Q: How does a small protein grip a site where an exposed strand and a few nonpolar side chains lie among many charges? The target is a MoaB/Mog domain-containing protein, and the binder is a 67-residue minibinder.

Target sequence: MPPPYRAAIVTVSDSVAQGTREDRSGPAVRRVLEGAGWTIKSTEVLPDDFSLIRERLGALTSDVDVDAVFTTGGTGVGPRDRTPEATTSVMERSLPGVAEMMRREGMKKTPLAALSRAVAGVKGKVLLINLPGSPEGAEDSLRVILEVLPHAVDVVRGEPVHAPAAPATPESEAAPAAEPAEGSSA

Starting binder: GRILLKENPARGRVLALLLPDPDDPDPDLPPGAERVVIAERKPDGQVVYRVHDVRTAADLEAVRAAV

Predicted starting complex, target first:
Amino acid sequence: MPPPYRAAIVTVSDSVAQGTREDRSGPAVRRVLEGAGWTIKSTEVLPDDFSLIRERLGALTSDVDVDAVFTTGGTGVGPRDRTPEATTSVMERSLPGVAEMMRREGMKKTPLAALSRAVAGVKGKVLLINLPGSPEGAEDSLRVILEVLPHAVDVVRGEPVHAPAAPATPESEAAPAAEPAEGSSA
Amino acid sequence: GRILLKENPARGRVLALLLPDPDDPDPDLPPGAERVVIAERKPDGQVVYRVHDVRTAADLEAVRAAV
């Protein structure tokens, strides 16, 4: 059986970082992931600061101890919302369909989900996924994508779950196998 | 900007400097400014990061009190 998947959770919120509000979204993300069998390797709180978010995501994705980093908060259109830009600056490849799944399903509950600027992507062998900042939004968005995450982790890490099928031989031309490409004989 | 992070395991805190870098400008870190990052590990293991701007001697004294 494969080992359990491992995650870091990063809450992005000025008020939680300052201690004027309790972090409720990080624990909601933790609950959903642990219920799905994931191991939580770390939990952090950051203010809505671009350079610090970028630095922490870079450090966490260089760590061989995690398969995915989930952020919660900073994905809206407010003046301090910087999480998508910081995440984009770290990732090497975009997974736009993952973010589209979360927005599309969120819009079934409220058209305001269209205002989410959340992104998803890959840095090295680690997934980066932005979740909404509210506990309910973070939980709902995560549950939408939860079933595709194990496969995504396996593929990104090079697990042999998608070994390519051998190319099909062209059915109309079988003769090339009888003519080796030999320019001369010694 | 550029962050140098150090861990302080004796107090469960990390002290780091965020410095201006002309090759990586940060709109939140103007020239001549520094920011000190203080990270504290809570008893439940969560790490909370706070940023303090340091532009004056009074700012430095406030950071020393927070550490």
């Amino acid at each position: 059986m494969p080992p359990p998947y491992r995650a870091a959770i990063v809450t992005v919120s000025d008020s939680v970082a300052q201690g004027t509000r309790e972090d409720r979204s990080g624990p909601a993300v933790r609950r959903v992931l642990e219920g799905a069998g994931w191991t939580i390797k770390s939990t952090e709180v950051l203010p809505d600061d671009f350079s610090l978010i970028r630095e922490r995501l870079g450090a966490l994705t260089s760590d061989v101890d995690v398969d995915a980093v989930f952020t919660t908060g900073g994905t809206g259109v407010g003046p301090r919302d910087r999480t998508p830009e910081a995440t984009t600056s770290v990732m090497e490849r975009s997974l736009p369909g993952v973010a589209e799944m979360m927005r599309r399903e969120g819009m079934k509950k409220t058209p305001l989900a269209a205002l989410s600027r959340a992104v998803a992507g890959v840095k090295g062998k680690v997934l980066l996924i932005n979740l909404p900042g509210s506990p309910e939004g973070a939980e709902d968005s995560l549950r939408v994508i939860l079933e595709v995450l194990p496969h995504a982790v396996d593929v990104v890490r090079g697990e042999p779950v998608h070994a390519p099928a051998a190319p099909a031989t062209p059915e109309s031309e079988a003769a090339p196998a009888a003519e080796p490409a030999e320019g001369s004989s010694a | 900007g550029r962050i140098l992070l150090k861990e302080n395991p004796a107090r469960g805190r990390v002290l780091a400097l965020l410095l201006p870098d002309p090759d990586d400008p940060d709109p939140d870190l103007p020239p001549g400014a520094e920011r000190v990052v203080i990270a504290e590990r809570k008893p439940d293991g969560q790490v909370v990061y706070r940023v303090h701007d340091v532009r004056t001697a009074a700012d430095l004294e406030a950071v020393r009190a927070a550490v």

A: It has to make up for the water it displaces, by pairing polar groups and covering nonpolar ones. Every structure and binding outcome here is computed, and none is measured. In the starting model, the binder's fourth strand forms backbone hydrogen bonds with target Thr43 and Val45, while an acidic binder loop faces target Arg54 and Arg82. This design is the current lead until another outranks it.

Q: Binder Ile3, in the first strand, rests against target Glu55, and binder Arg35, in the third, forms a salt bridge with target Asp49. How does a design with Ile3 to Val and Arg35 to Asp compare?

A: It probably matches the start, which remains the lead. Val3 still reaches target Glu55, while Asp35 puts a negative charge beside target Asp49. The contacts do not explain why that apparent repulsion is tolerated.

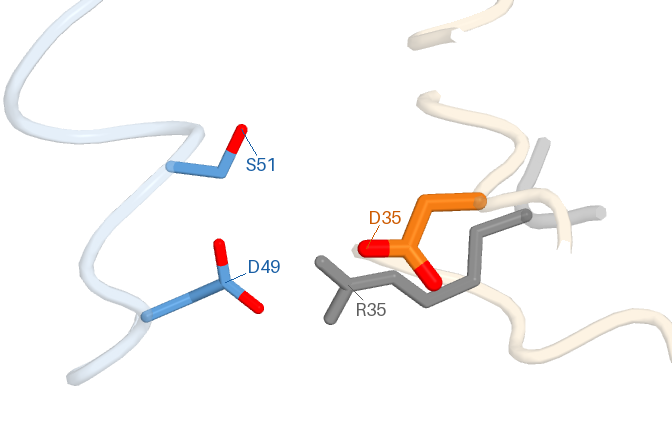
Arg35 to Asp near target Asp49 and Ser51, with the old side chain gray, the new one orange and target residues blue. Only one of the repeated predictions is pictured each time, with dashes for its possible hydrogen bonds; only those that persist from model to model count as bonds in the text.

Q: Binder Asp24, in the loop, pairs with target Arg54, while Ala66, in the binder's helix, has no stable contact. Could Asp24 to Ile with Ala66 to Glu give a tighter hold?

A: Yes, a tighter hold is predicted, and both substitutions carry forward. Ile24 lies against target Phe50 and Arg54, while Glu66 stays uninvolved. Binder Asp21 now pairs with that arginine, and binder Leu18 meets target Leu52 and Glu55. The added nonpolar packing plausibly helps, though neither substitution is tested alone.

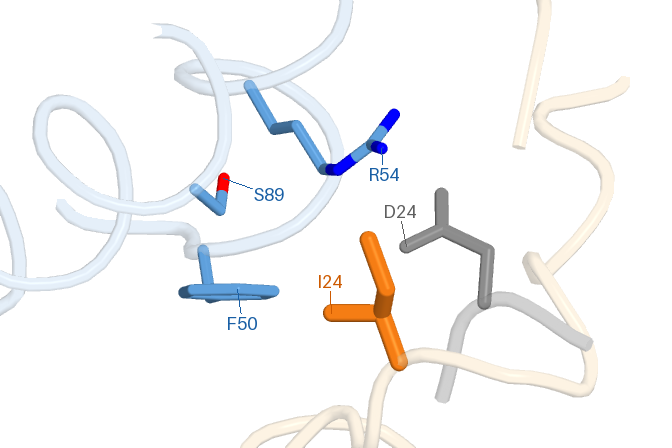
Asp24 to Ile near target Phe50, Arg54 and Ser89, with the old binder laid onto the new pose.

Q: Binder Leu18, in the second strand, touches target Ser51, Leu52 and Glu55, and Ile24 covers target Phe50 and Arg54. Do Leu18 to Phe and Ile24 to Asp make a poorer binder?

A: No, the prediction is an equivalent binder, and the lead stands. Phe18 keeps target Ser51 and Leu52, and Asp24 replaces binder Asp21 as the salt-bridge partner of target Arg54. Isoleucine therefore seems dispensable here, at least alongside Phe18.

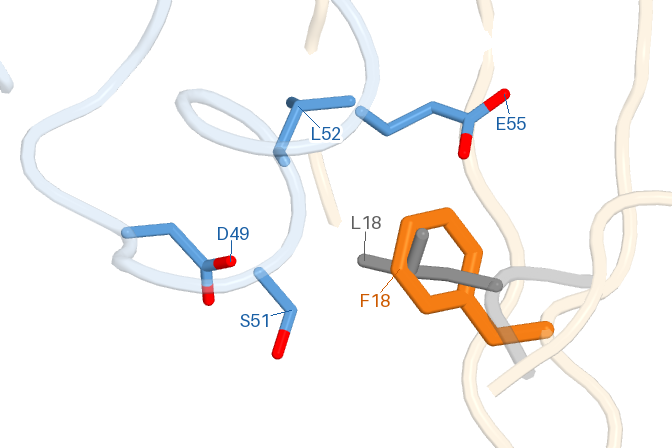
Leu18 to Phe beside target Asp49, Ser51, Leu52 and Glu55.

Q: Binder Gln46, in the fourth strand, hydrogen-bonds to target Asp23 and lies along target Thr43, Glu44 and Val45. Binder Ile3 touches target Glu55. After Ile3 to Val and Gln46 to Ser, is binding up, down or flat?

A: Flat, as modelled, so neither is kept. Ser46 retains only target Thr43, and Val3 loses steady contact, suggesting that the missing interactions contribute little.

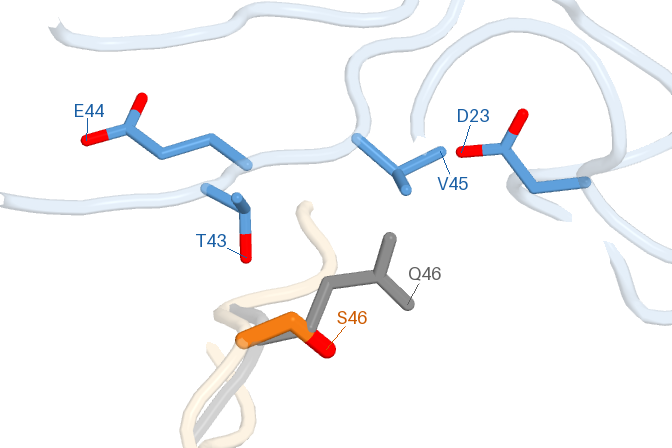
Gln46 to Ser beside target Asp23, Thr43, Glu44 and Val45.

Q: The binder's loop residue Pro27 sits against target Phe50 and Arg82, and its Val47 pairs backbone to backbone with target Thr43 and Val45. Does binding go down after Pro27 to Asp and Val47 to Asn?

A: Yes, predicted binding falls. Asp27 has no stable partner, Asn47 bonds only to target Val45, and binder Asp28 loses its salt bridge to target Arg80. Loop and strand both appear to loosen, so either substitution could be responsible.

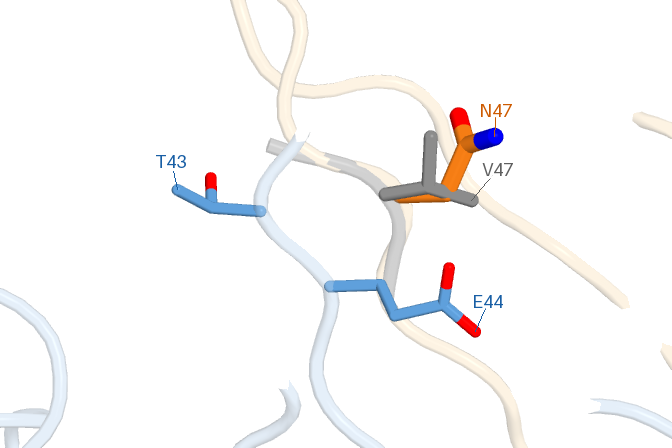
Val47 to Asn beside target Thr43 and Glu44.

Q: Binder Pro25 grazes target Phe50 from the loop, and Val48, in the fourth strand, nestles against target Ala17 and Val45. How do Pro25 to Trp and Val48 to Phe fare against the current lead?

A: The design probably underperforms it. Phe48 adds target Val16, but Trp25 finds no steady partner and binder Leu18 comes off the target. The extra bulk may shift how the binder sits.

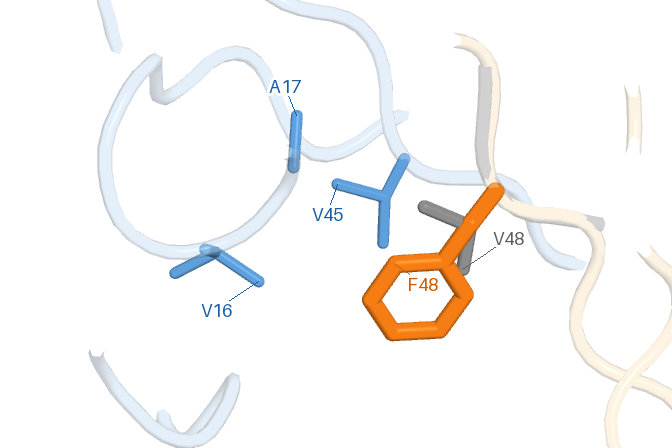
Val48 to Phe beside target Val16, Ala17 and Val45.

Q: Binder Leu18 contacts target Ser51, Leu52 and Glu55, and Val47 pairs with the target strand. Could Leu18 to Thr with Val47 to His tighten the hold?

A: No, a looser hold is expected. His47 preserves the backbone pairing, but Thr18 loses contact, and the binder's loop gives up some interactions with target Phe50 and Arg82. Smaller, more polar threonine may cover the target helix less well, although its effect is not isolated.

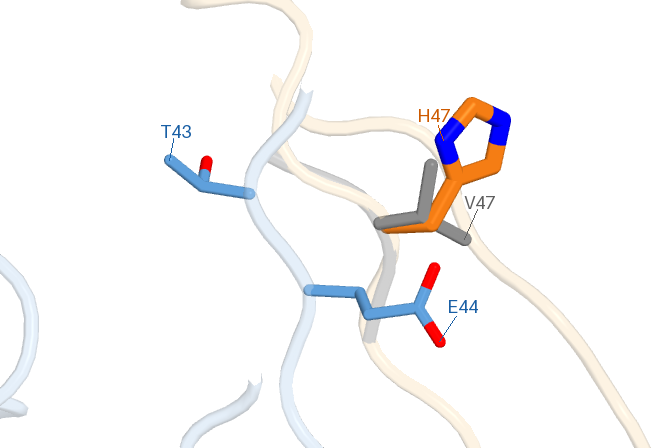
Val47 to His beside target Thr43 and Glu44.

Q: Binder Tyr49, in the fourth strand, lies among target Glu44, Leu46, Leu52 and Arg56, hydrogen-bonding to that arginine and to the target Val45 backbone. Is binding poorer with Tyr49 to Met, plus Leu18 to Tyr and Val47 to Tyr at those same helix and strand contacts?

A: Yes, it is predicted to be poorer. Backbone pairing survives, but Met49 loses target Glu44 and the hydrogen bond to target Arg56, and Tyr18 reaches only target Ser51. Either the missing hydroxyl at position 49 or the reduced packing could contribute.

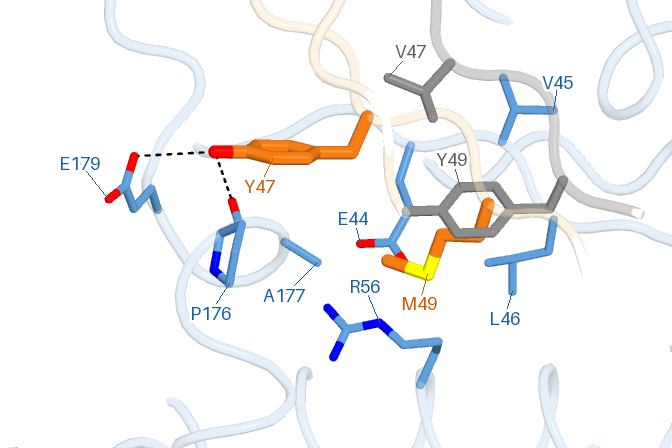
Tyr49 to Met and Val47 to Tyr, with target residues including Glu44, Val45, Leu46 and Arg56.

Q: The binder's loop residue Asp28 pairs with target Arg80 and Arg82 and bonds to the target Phe50 backbone, though close to negative target Asp49. Binder Arg50, in the fourth strand, skims target Ala17. Up, down or flat after Asp28 to Lys and Arg50 to Tyr?

A: Down, in the prediction. Lys28 makes no lasting contact, Tyr50 still only skims the alanine, and binder Leu18 disengages. The target's arginines may repel the lysine, though Tyr50 could share the blame.

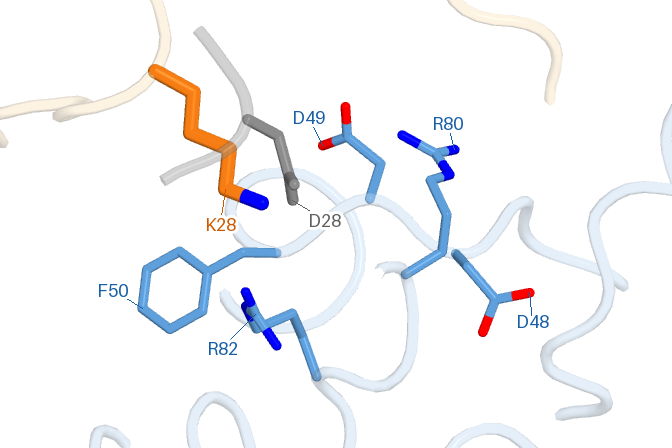
Asp28 to Lys near target Asp48, Asp49, Phe50, Arg80 and Arg82.

Q: With binder Ile3 against target Glu55 and binder Arg35 paired with target Asp49, how do Ile3 to Val and Arg35 to Val compare?

A: They probably match the current lead, which stays. Val3 keeps its contact, Val35 has none, and binder Asp28 loses target Arg80 and Phe50. New contacts from binder Pro20 and Asp26 to target Ser51 may compensate. Again the Arg35 salt bridge looks optional.

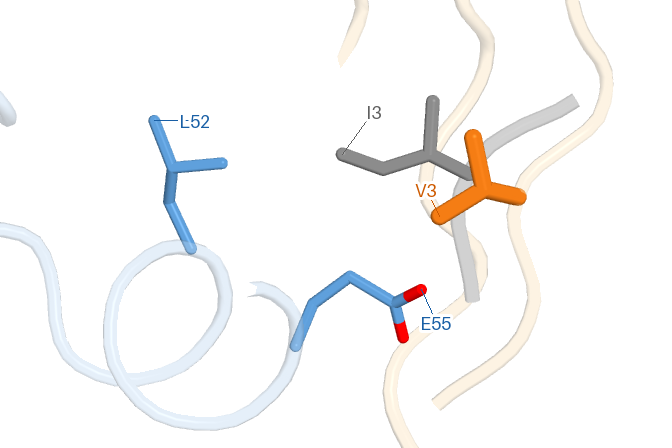
Ile3 to Val beside target Leu52 and Glu55.

Q: Binder Pro27 and Asp28 together engage target Phe50, Arg80 and Arg82. Could Pro27 to Gly with Asp28 to Tyr strengthen the hold?

A: No, the modelled hold stays similar, and the lead is unchanged. Neither new residue has steady contact, and binder Leu18 lets go too. The contacts do not explain this tolerance, which cautions against blaming those losses alone in other designs.

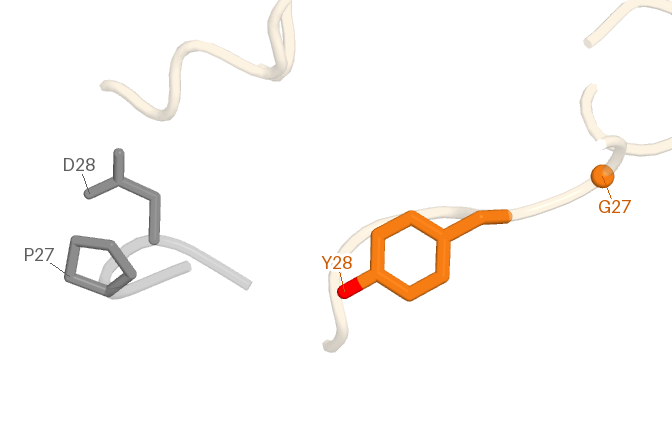
Asp28 to Tyr and Pro27 to Gly, with the old binder laid onto the new pose and no target residue near enough to draw.

Q: Binder Asp28 pairs with target Arg80 and Arg82, and Tyr49 spans target Glu44, Leu46, Leu52 and Arg56. Do Asp28 to Thr and Tyr49 to Val give a poorer binder?

A: Yes, a far poorer one is predicted. Val49 keeps the backbone bond and both target leucines but misses target Glu44 and Arg56, while binder Thr28 and Pro27 lose contact. Since the loop contacts can be spared, losing the tyrosine's reach is the likelier cause.

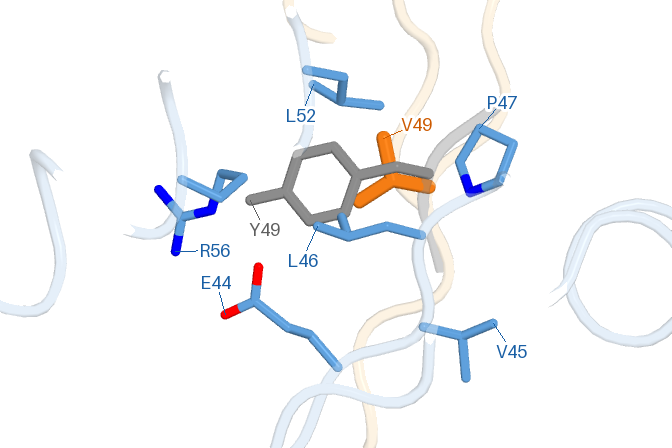
Tyr49 to Val among target Glu44, Val45, Leu46, Pro47, Leu52 and Arg56.

Q: The binder's terminal Gly1 only brushes target Glu55. Is binding up, down or flat when Gly1 to Arg accompanies Tyr49 to Val at that same leucine and arginine patch?

A: Far down, by prediction. No reliable bound arrangement emerges, so new contacts cannot be described. Two large losses sharing Val49 point toward the tyrosine's importance, though each includes another substitution.

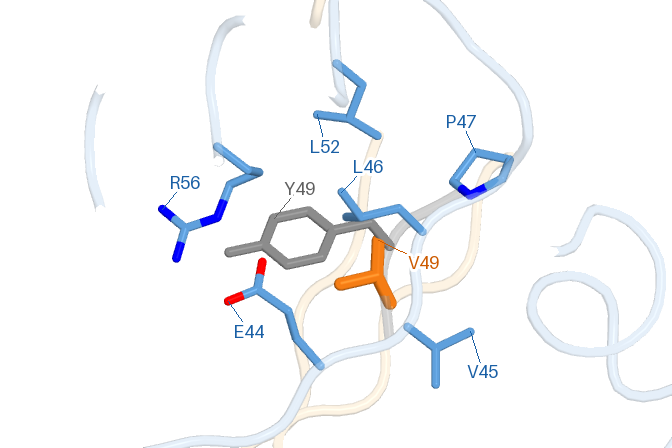
Tyr49 to Val, shown with target Glu44, Val45, Leu46, Pro47, Leu52 and Arg56.

Q: Binder Arg35 pairs with target Asp49, and binder Val48 fits against target Ala17 and Val45. Does binding drop after Arg35 to Leu and Val48 to Leu?

A: Yes, computed binding drops. Leu35 hardly reaches the aspartate, Leu48 loses the alanine, and contacts rearrange along the target helix, where binder Asp21 loses its salt bridge. As other Arg35 replacements are tolerated, position 48 may prefer compact, strand-favoring valine.

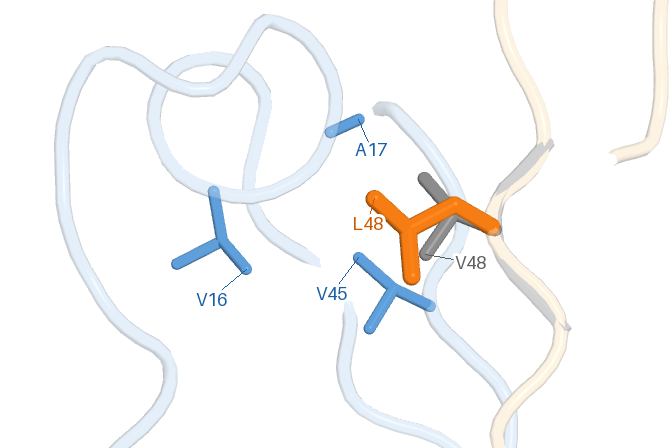
Val48 to Leu beside target Val16, Ala17 and Val45.

Q: In the binder's first strand, Arg2 grazes target Glu55 and Ile3 rests on it, while Val47 pairs with target Thr43 and Val45. How do Arg2 to Met, Ile3 to Asn and Val47 to Asn compare with the current lead?

A: This design probably outperforms it by a wide margin, and all three carry forward. Met2 takes over the packing against target Glu55, Asn3 has no steady contact, and Asn47 keeps the backbone pairing. Methionine may seat the first strand better, but such modest contact changes do not explain so large a gain.

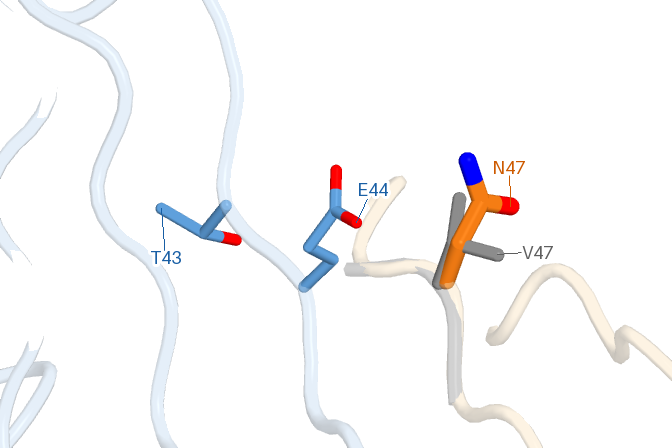
Val47 to Asn, shown with target Thr43 and Glu44.

Q: Binder Tyr49 still spans the target's leucines and Arg56, and its strand neighbor Val51 touches target Asp49 and Leu52. Could Tyr49 to Glu with Val51 to Asn give a tighter hold?

A: No, the predicted hold is far looser, with no dependable placement of the binder. Charged and polar side chains probably make poor covers for target Leu46 and Leu52, even with an arginine nearby.

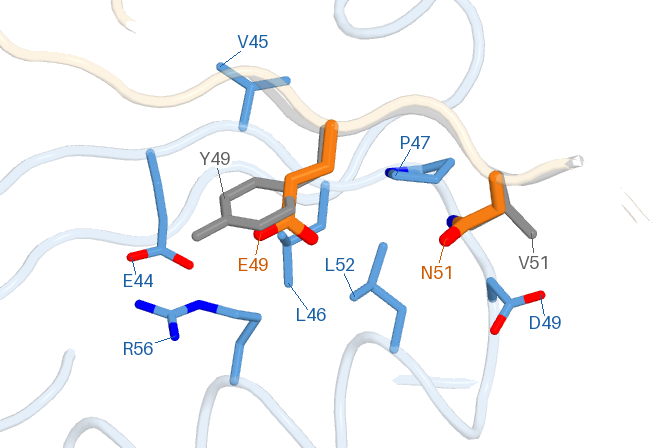
Tyr49 to Glu and Val51 to Asn, laid onto the earlier design's pose, with target residues including Leu46, Asp49, Leu52 and Arg56.

Q: Binder Asn47 pairs with target Thr43 and Val45, while Asp53, further along the same binder strand, has no stable contact. Do Asn47 to Val and Asp53 to Phe make a poorer binder?

A: No, a better one is predicted, and it becomes the current lead. Val47 keeps the pairing, Phe53 lightly touches target Asp49, and binder Arg35 gains packing and a hydrogen bond with target Ser51. Valine's strand preference could help, as could removing a negative charge near the target aspartate.

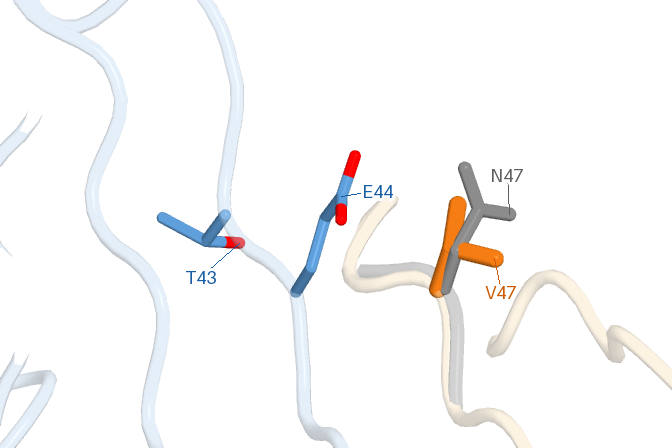
Asn47 to Val beside target Thr43 and Glu44.

Q: Binder Met2 lies against target Glu55, and Tyr49 bonds to target Val45 and Arg56 while covering the leucines. Up, down or flat after Met2 to His and Tyr49 to Pro?

A: Sharply down in the prediction, so neither is kept. The model settles on no trustworthy complex. Proline lacks both the aromatic ring and the backbone NH used in strand pairing, making it the likelier culprit.

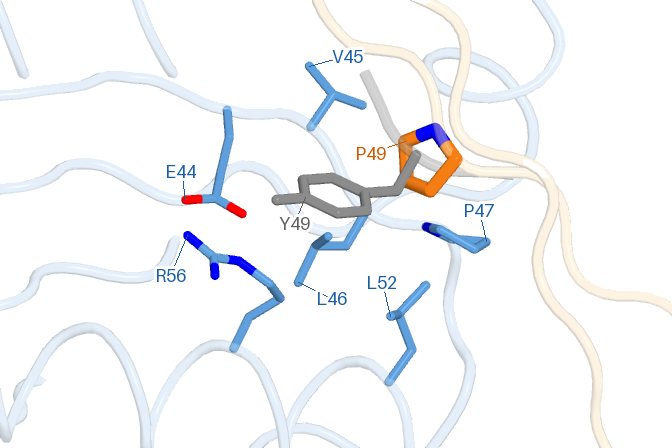
Tyr49 to Pro among target Glu44, Val45, Leu46, Pro47, Leu52 and Arg56.

Q: Which design ranks highest overall?

A: The one carrying Arg2 to Met, Ile3 to Asn, Asp24 to Ile, Asp53 to Phe and Ala66 to Glu. It is predicted to bind far better than the start, with a confidently modelled interface.

Its sequence is: GMNLLKENPARGRVLALLLPDPDIPDPDLPPGAERVVIAERKPDGQVVYRVHFVRTAADLEAVRAEV

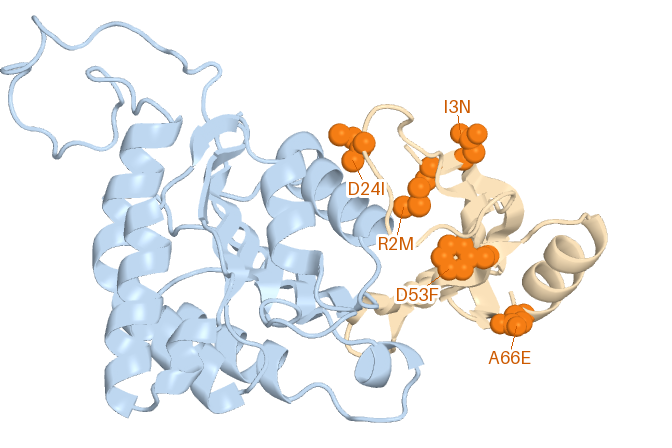
The whole final complex, with the target pale blue, the binder pale orange and side chains that differ from the start as orange spheres.

Q: What does this target want from a binder?

A: The predictions favor a binder strand paired with target Thr43 and Val45, carrying valines at 47 and 48 and, above all, tyrosine at 49. Its ring covers target Leu46 and Leu52 while its hydroxyl can bond to target Arg56. Around this core, the favored design places nonpolar Met2, Leu18, Ile24 and Val51 against the target helix and acidic Asp21 and Asp28 near target arginines, though their individual contributions are unresolved.

Binder positions 3, 35 and 46 appear permissive. The predictions argue against small, charged or proline replacements at 49 and, more tentatively, against methionine there, larger side chains at 48 and a positive charge at 28.